Designing an antibody Fv against a halobacterial PRC-barrel protein

The target was a PRC-barrel domain containing protein from Halobacteria: MAATLTDDEVGKTVVDAEQKELGIVAKVDGGRAYVDPNPSVAEHVMAAVGWEGEDEEDYLVTEDMIASVGDEIVLQGDL

The starting Fv, with VH and VL each numbered sequentially, was: VH: QVQLVQSGAEVKKPGASVKVSCKASGYTFTRFRMHWVRQAPGQGLEWMGYIWLDDGDAKYNEKFRGKATMTSDTSASTAYMELSSLRSDDTAVYYCARRGRLMSGLSYWGQGTTVTVSS VL: DIVMTQSPSTLSASVGDRVTITCKASQDAYQSFAWYQQKPGKAPKLLISDATKLQSGVPSRFSGSGSGTEFTLTISSLQPDDFATYFCQQYRFLKYTFGQGTKLEIK

Structure prediction before any mutation:
Amino acid sequence: MAATLTDDEVGKTVVDAEQKELGIVAKVDGGRAYVDPNPSVAEHVMAAVGWEGEDEEDYLVTEDMIASVGDEIVLQGDL
Amino acid sequence: QVQLVQSGAEVKKPGASVKVSCKASGYTFTRFRMHWVRQAPGQGLEWMGYIWLDDGDAKYNEKFRGKATMTSDTSASTAYMELSSLRSDDTAVYYCARRGRLMSGLSYWGQGTTVTVSS
Amino acid sequence: DIVMTQSPSTLSASVGDRVTITCKASQDAYQSFAWYQQKPGKAPKLLISDATKLQSGVPSRFSGSGSGTEFTLTISSLQPDDFATYFCQQYRFLKYTFGQGTKLEIK
Repeated sequence: MAATLTDDEVGKTVVDAEQKELGIVAKVDGGRAYVDPNPSVAEHVMAAVGWEGEDEEDYLVTEDMIASVGDEIVLQGDL
Repeated sequence: QVQLVQSGAEVKKPGASVKVSCKASGYTFTRFRMHWVRQAPGQGLEWMGYIWLDDGDAKYNEKFRGKATMTSDTSASTAYMELSSLRSDDTAVYYCARRGRLMSGLSYWGQGTTVTVSS
Repeated sequence: DIVMTQSPSTLSASVGDRVTITCKASQDAYQSFAWYQQKPGKAPKLLISDATKLQSGVPSRFSGSGSGTEFTLTISSLQPDDFATYFCQQYRFLKYTFGQGTKLEIK
């Protein structure tokens, strides 16, 4: 099922397929969510979602990475 | 090392405007948002908002919507905050600040810019 | 909006005392919580982030505890350099709010 990102997603929690909290959506632009990662997210979890090694504040989630959009944004397990 | 250097003190009359600058160094300017925080004399800290420095999009504390305008000049690695229609109760120290890589408190602060509004 | 209620407003203490400052959030802030120290004429200094994580260069006599809606800053043995104003802050909900501050004074 294809996910669609709108401004309604701002403030929602992003979780991985195991329901681990990854961060919060800070803004949405161009089918991308700018995610503000939680400080407790382990480096290997960040690497698994493509957020590795960058000296940045915001990290991207694209619609093709999303399994579902509801009260939370749930990422696909095979990223 | 991260440094935030702000413009000097300003004295303004009611009705004027003021533009405070915050020059950043020691990191890639556009990769972090810039926050602005106000502190009135003898008072606590108030978060005013932040700006995404890559595209100029900003999020404001509702209290300051219409009063404050946040902008940037990427080529100068400088963030700006403009206050319009100044009143005496806009007298405060204004700080720019940046947080760390992950969601966290504000790790880096400018030295503050004192804005005084008096007749 | 999230309200941060900090107490006490003023705390008088002596060198060597153990002091605690409490901050309550009107909504669940999880661990997205920070403590700052500010001395007159200076910018605030981040002491603790993520509720309990001591920042680099901050003396180990400072500690943070709590989660959710109630947070505490503790100074285990007060030193002369610690007389300052302390602010709490939450940052969970993309809106940053500070407590009103606690002025820590020499008794």

All structures and outcomes here came from a computational model and remain plausible predictions, untested by experiment.

The first candidate was VH R31K/F32Y/M103V. In CDR-H1, Arg31 had paired with target Glu54, and Phe32 had rested against target Asp55, Glu56 and Glu57. In CDR-H3, Met103 had touched target Ile24, Asp36 and Pro37. The candidate scored above the start and was carried forward. VH Lys31 now paired with target Glu56, and VH Tyr32 added a hydrogen bond to target Asp55, while VH Val103 made no lasting contact. A better fit to the acidic loop may have outweighed that loss, though no replacement was isolated.

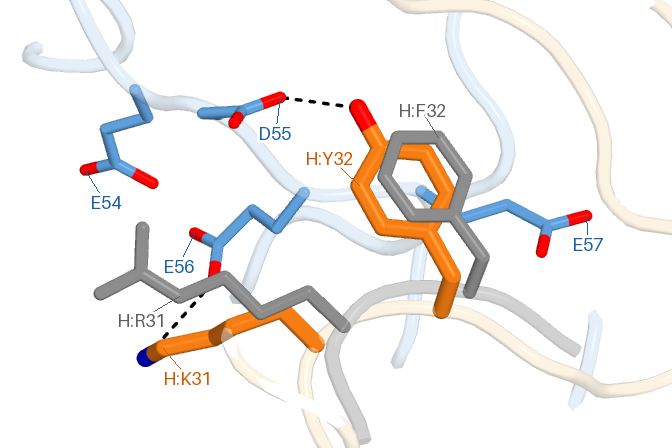
VH R31K/F32Y beside target Glu54 to Glu57, with old side chains gray, new ones orange and target residues blue. Only one of the repeated predictions is pictured each time, with dashes for its possible hydrogen bonds; the text goes by what most predictions agree on, which may be fewer bonds.

Next came VH L102G, at a CDR-H3 leucine that had nestled against target Pro37, Met46 and Tyr59. The result was a predicted loss against the best design so far. Glycine kept none of these contacts, probably because it has no side chain to cover this largely nonpolar patch.

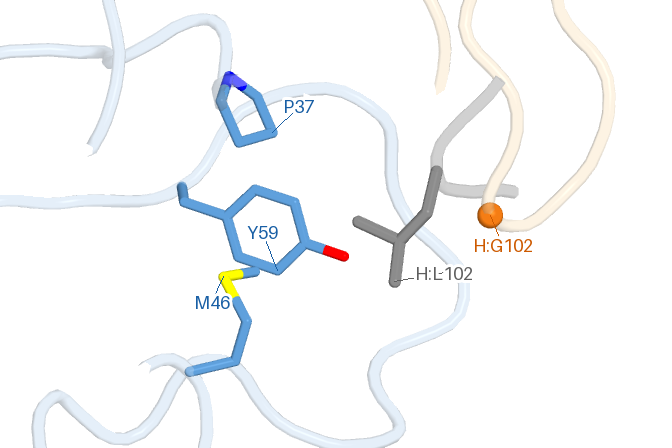
VH L102G near target Pro37, Met46 and Tyr59.

VH R99K/R101H was combined with VL D50I. In CDR-H3, Arg99 had formed salt bridges with target Asp36 and Glu57, and Arg101 had hydrogen-bonded to the backbone of target Glu54. In CDR-L2, Asp50 had touched target Pro39. This candidate scored below the best design so far. The pose shifted, VH Lys99 held neither bridge, and VH His101 only grazed target Glu54, while VL Ile50 stayed against the proline. Lysine may have lacked the reach and branched head needed to engage both acids, but the other replacements could also have contributed.

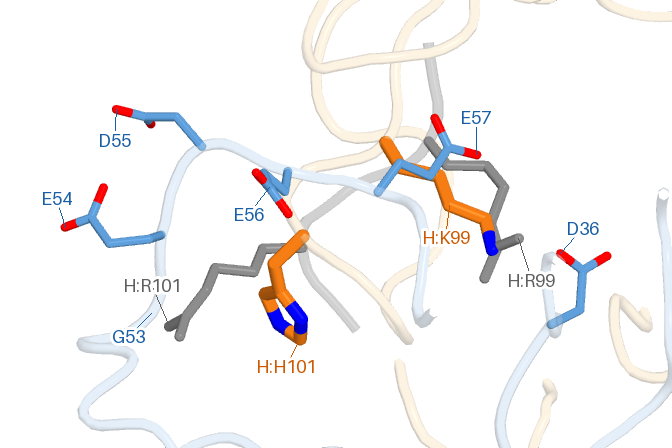
VH R99K/R101H with target Asp36 and Gly53 to Glu57.

Another candidate joined VH R33I to VL D50M/L94R. Arg33 in CDR-H1 had bridged target Asp36, Glu57 and Asp58, VL Asp50 had met target Pro39, and Leu94 in CDR-L3 had lain against target Ala26 and Asp36. A large predicted loss followed. The model could not place the Fv reliably, so the new contacts were unknown. Removing a positive charge from the acidic cluster was one plausible cause.

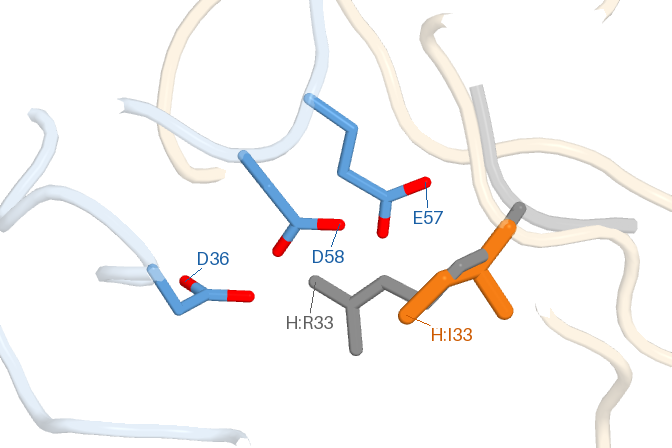
VH R33I, overlaid on the earlier pose, near target Asp36, Glu57 and Asp58.

VH W52F changed a CDR-H2 tryptophan that had pressed against target Ala26 and Lys27 and hydrogen-bonded to target Asp58. It brought a predicted gain and joined the best design so far. Phenylalanine kept the packing without the hydrogen bond, and target Lys27 traded a salt bridge with VH Asp57 for one with VH Asp54. The smaller ring may have sat more comfortably against this strand.

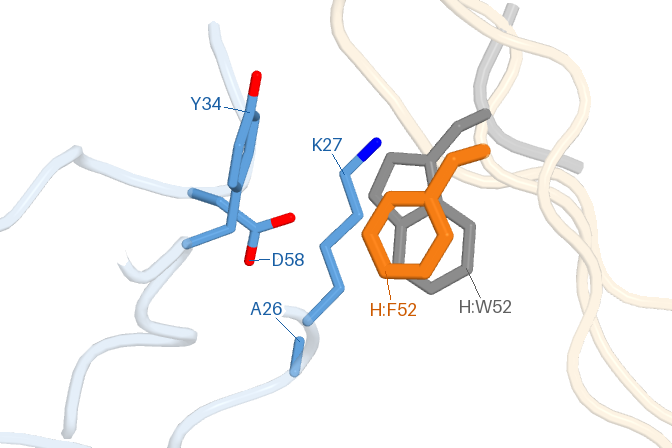
VH W52F among target Ala26, Lys27, Tyr34 and Asp58.

VH R33H/D57W replaced the arginine at the acidic cluster and a CDR-H2 aspartate that now only brushed target Lys27. The pair scored far below the best design so far, and no dependable pose emerged. Histidine, short and mostly uncharged, probably could not supply the arginine's salt bridges, although the two replacements could not be judged separately.

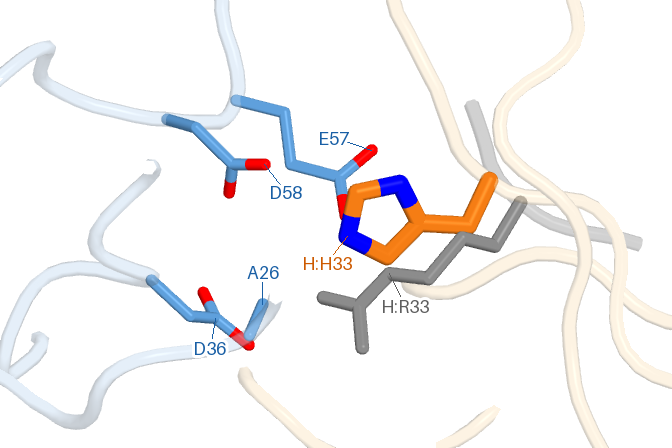
VH R33H with target Ala26, Asp36, Glu57 and Asp58.

In VH R33N/F52Y/D54Q, the outgoing residues had engaged, respectively, the target's acidic cluster, its Ala26 and Lys27, and the charge of that lysine. The predicted loss was large, and the Fv's placement was uncertain. Neutralizing two charged partners could explain this, while the tyrosine's effect remained unknown.

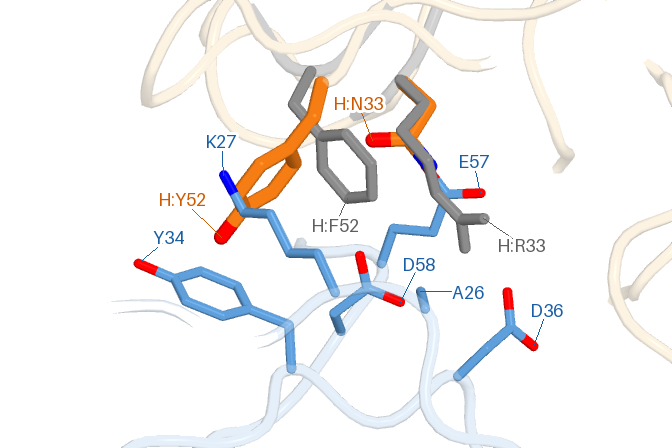
VH R33N/F52Y, overlaid on the earlier pose, near target Ala26, Lys27, Asp36, Glu57 and Asp58.

VH Y32R was tried with VL D50V. The tyrosine had lain along the acidic loop, hydrogen-bonded to target Asp55, and the aspartate had touched target Pro39. Together they scored far below the best design so far. VL Val50 still met the proline, but VH Arg32 lost the hydrogen bond and the contact with target Glu56, and VH Arg101 let go of the target backbone. The new arginine formed no salt bridge, suggesting that an aromatic face suited this spot better than extra charge.

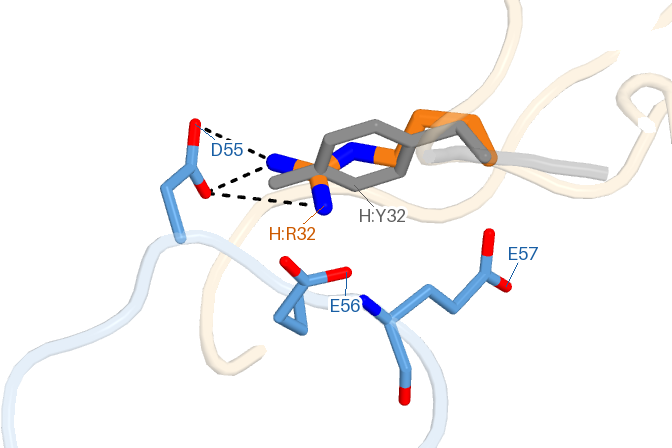
VH Y32R beside target Asp55, Glu56 and Glu57.

VH K31R/Y32F/F52W restored three starting residues. The lysine had paired with target Glu56, the tyrosine had bonded to target Asp55, and the phenylalanine had covered target Ala26 and Lys27. This produced a large predicted loss. The original bonds to target Glu54 and Asp58 returned, but the lysine's bridge and the tyrosine's hydrogen bond vanished, as did the bridges from VH Asp54 to target Lys27 and from VL Arg92 to target Glu21. That supported the three earlier replacements as a group.

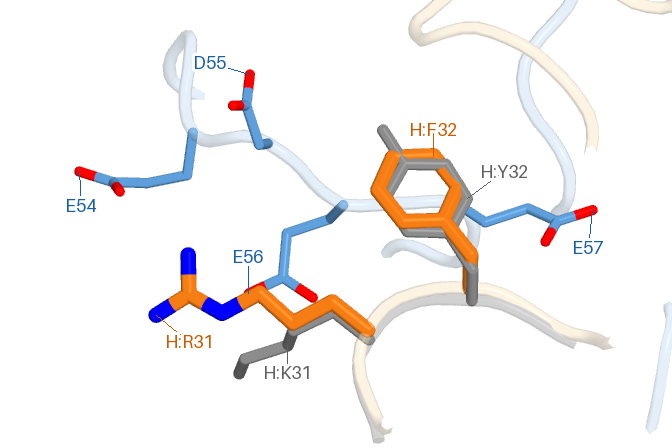
VH K31R/Y32F along target Glu54 to Glu57.

VH S104H enlarged a CDR-H3 serine that had just skimmed target Pro39. It scored below the best design so far. Histidine leaned on that proline and hydrogen-bonded to target Asp36 and the Pro37 backbone. However, VH Lys31 and Tyr32 lost their packing against target Glu56, and the lysine lost its backbone bond to target Glu57. The local contacts seemingly came at the expense of CDR-H1.

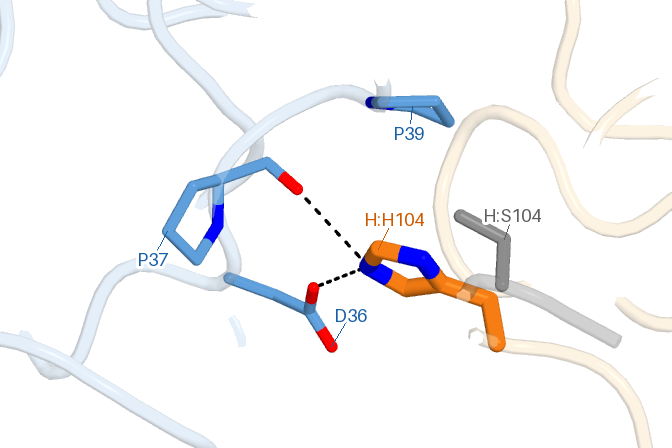
VH S104H near target Asp36, Pro37 and Pro39.

VL R92Q replaced the CDR-L3 arginine that had paired with target Glu21. The outcome was a predicted loss. Glutamine found no stable partner, and neighboring VL Phe93 came away from target Ile24. The salt bridge had probably helped hold this loop against the target.

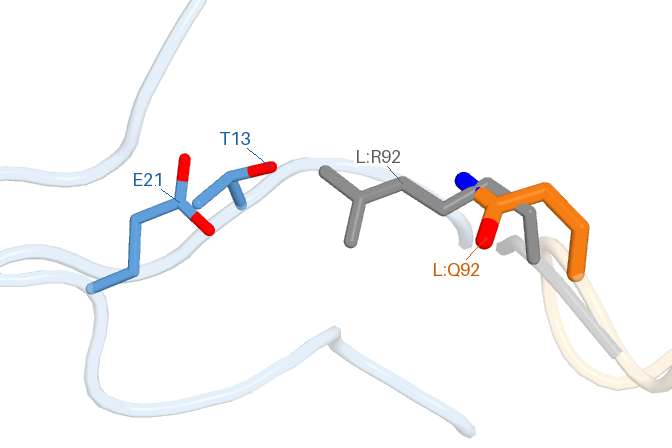
VL R92Q with target Thr13 and Glu21.

VH R33N was then made alone, at the arginine bridging target Asp36, Glu57 and Asp58. It scored far below the best design so far, with no trustworthy pose. This single replacement was thus enough to unsettle the modelled complex, most likely because a short, neutral amide could not offset the clustered negative charges.

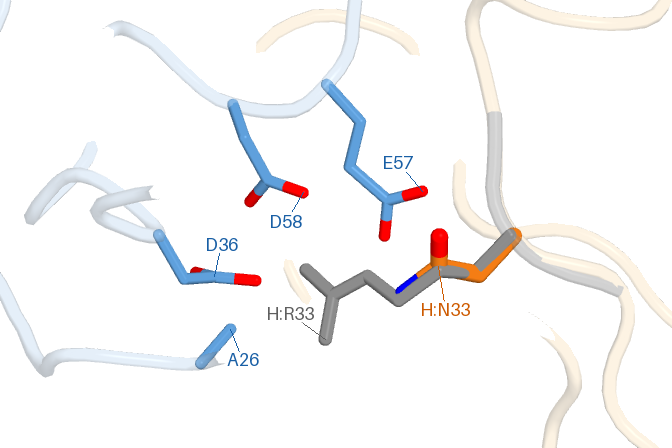
VH R33N, overlaid on the earlier pose, beside target Ala26, Asp36, Glu57 and Asp58.

VH D54E/L102I exchanged an aspartate paired with target Lys27 and a leucine resting on target Met46. A predicted loss resulted. VH Glu54 made no persistent contact, VH Ile102 scarcely reached target Pro39, and VH Arg99 lost its bridge to target Glu57. New CDR-L3 contacts with target Gly11 and Thr13 apparently did not compensate. Length and branching seemed to matter even with charge and hydrophobicity preserved.

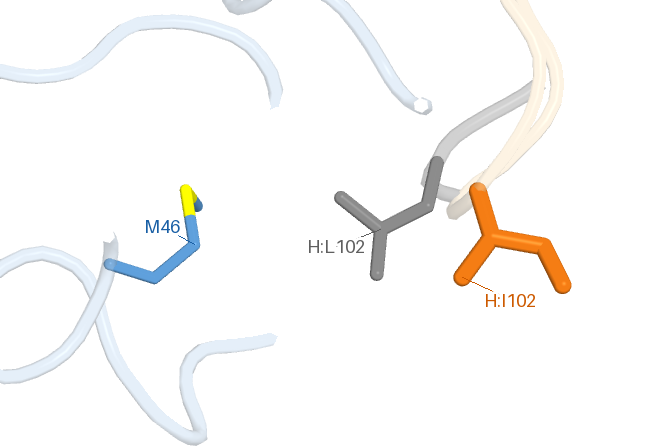
VH L102I near target Met46.

VH R99Y came with VL R92H. The VH arginine had bridged target Asp36 and Glu57, and the VL arginine target Glu21. The candidate showed a large predicted loss and could not be positioned with confidence. Losing positive charge at two separate acidic sites was the likely reason.

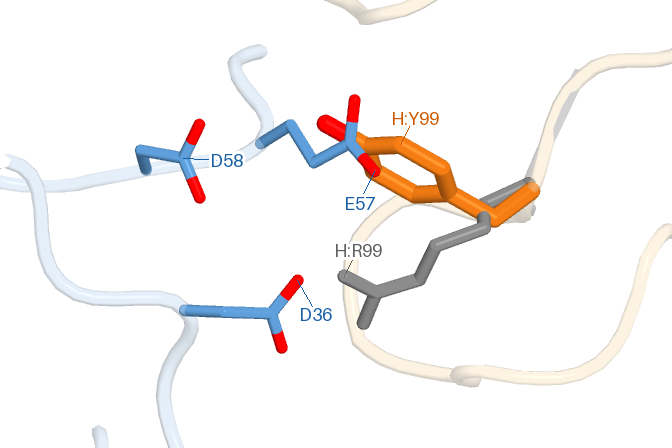
VH R99Y, overlaid on the earlier pose, with target Asp36, Glu57 and Asp58.

VH G56N/D57W altered CDR-H2, where the glycine had made no regular contact and the aspartate had only grazed target Lys27. It scored above the best design so far and was kept. VH Trp57 settled against target Val10 and Lys27, while VH Asn56 found no steady partner. VH Tyr50 gained a hydrogen bond to the backbone of target Ala26, and VH Phe52 reached target Tyr34 and Asp58. Broader aromatic packing probably helped, though asparagine may have reshaped the loop. In hindsight, the loss with VH R33H/D57W likely stemmed from removing the arginine.

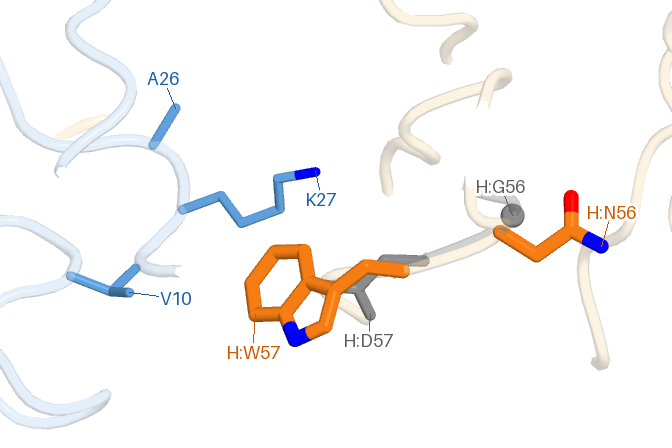
VH G56N/D57W near target Val10, Ala26 and Lys27.

The overall best design carried VH R31K/F32Y/W52F/G56N/D57W/M103V with VL unchanged. It scored far above the start, with a moderately confident predicted interface: VH: QVQLVQSGAEVKKPGASVKVSCKASGYTFTKYRMHWVRQAPGQGLEWMGYIFLDDNWAKYNEKFRGKATMTSDTSASTAYMELSSLRSDDTAVYYCARRGRLVSGLSYWGQGTTVTVSS VL: DIVMTQSPSTLSASVGDRVTITCKASQDAYQSFAWYQQKPGKAPKLLISDATKLQSGVPSRFSGSGSGTEFTLTISSLQPDDFATYFCQQYRFLKYTFGQGTKLEIK

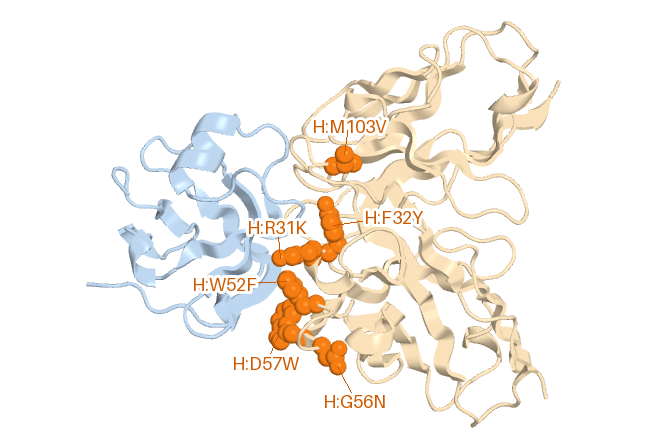
The final complex, with the target pale blue, the binder pale orange and side chains differing from the start as orange spheres.

Overall, the predictions favored arginines at VH 33 and 99 facing the acids around target Asp36 and Glu57, and at VL 92 facing target Glu21. Along the target's acidic loop, they preferred VH Lys31 and Tyr32, tested only in combination. Around target Val10, Ala26 and Lys27, they favored aromatic packing from VH Phe52 and Trp57, the latter alongside VH Asn56, while VL Phe93 and Leu94 covered target Ile24. Leucine was preferred at VH 102, although it lacked a clear contact in the final model. The predictions argued against replacing the anchoring arginines, especially VH Arg33, against histidine at VH 104, and against assuming that more positive charge would suit every part of this acidic target.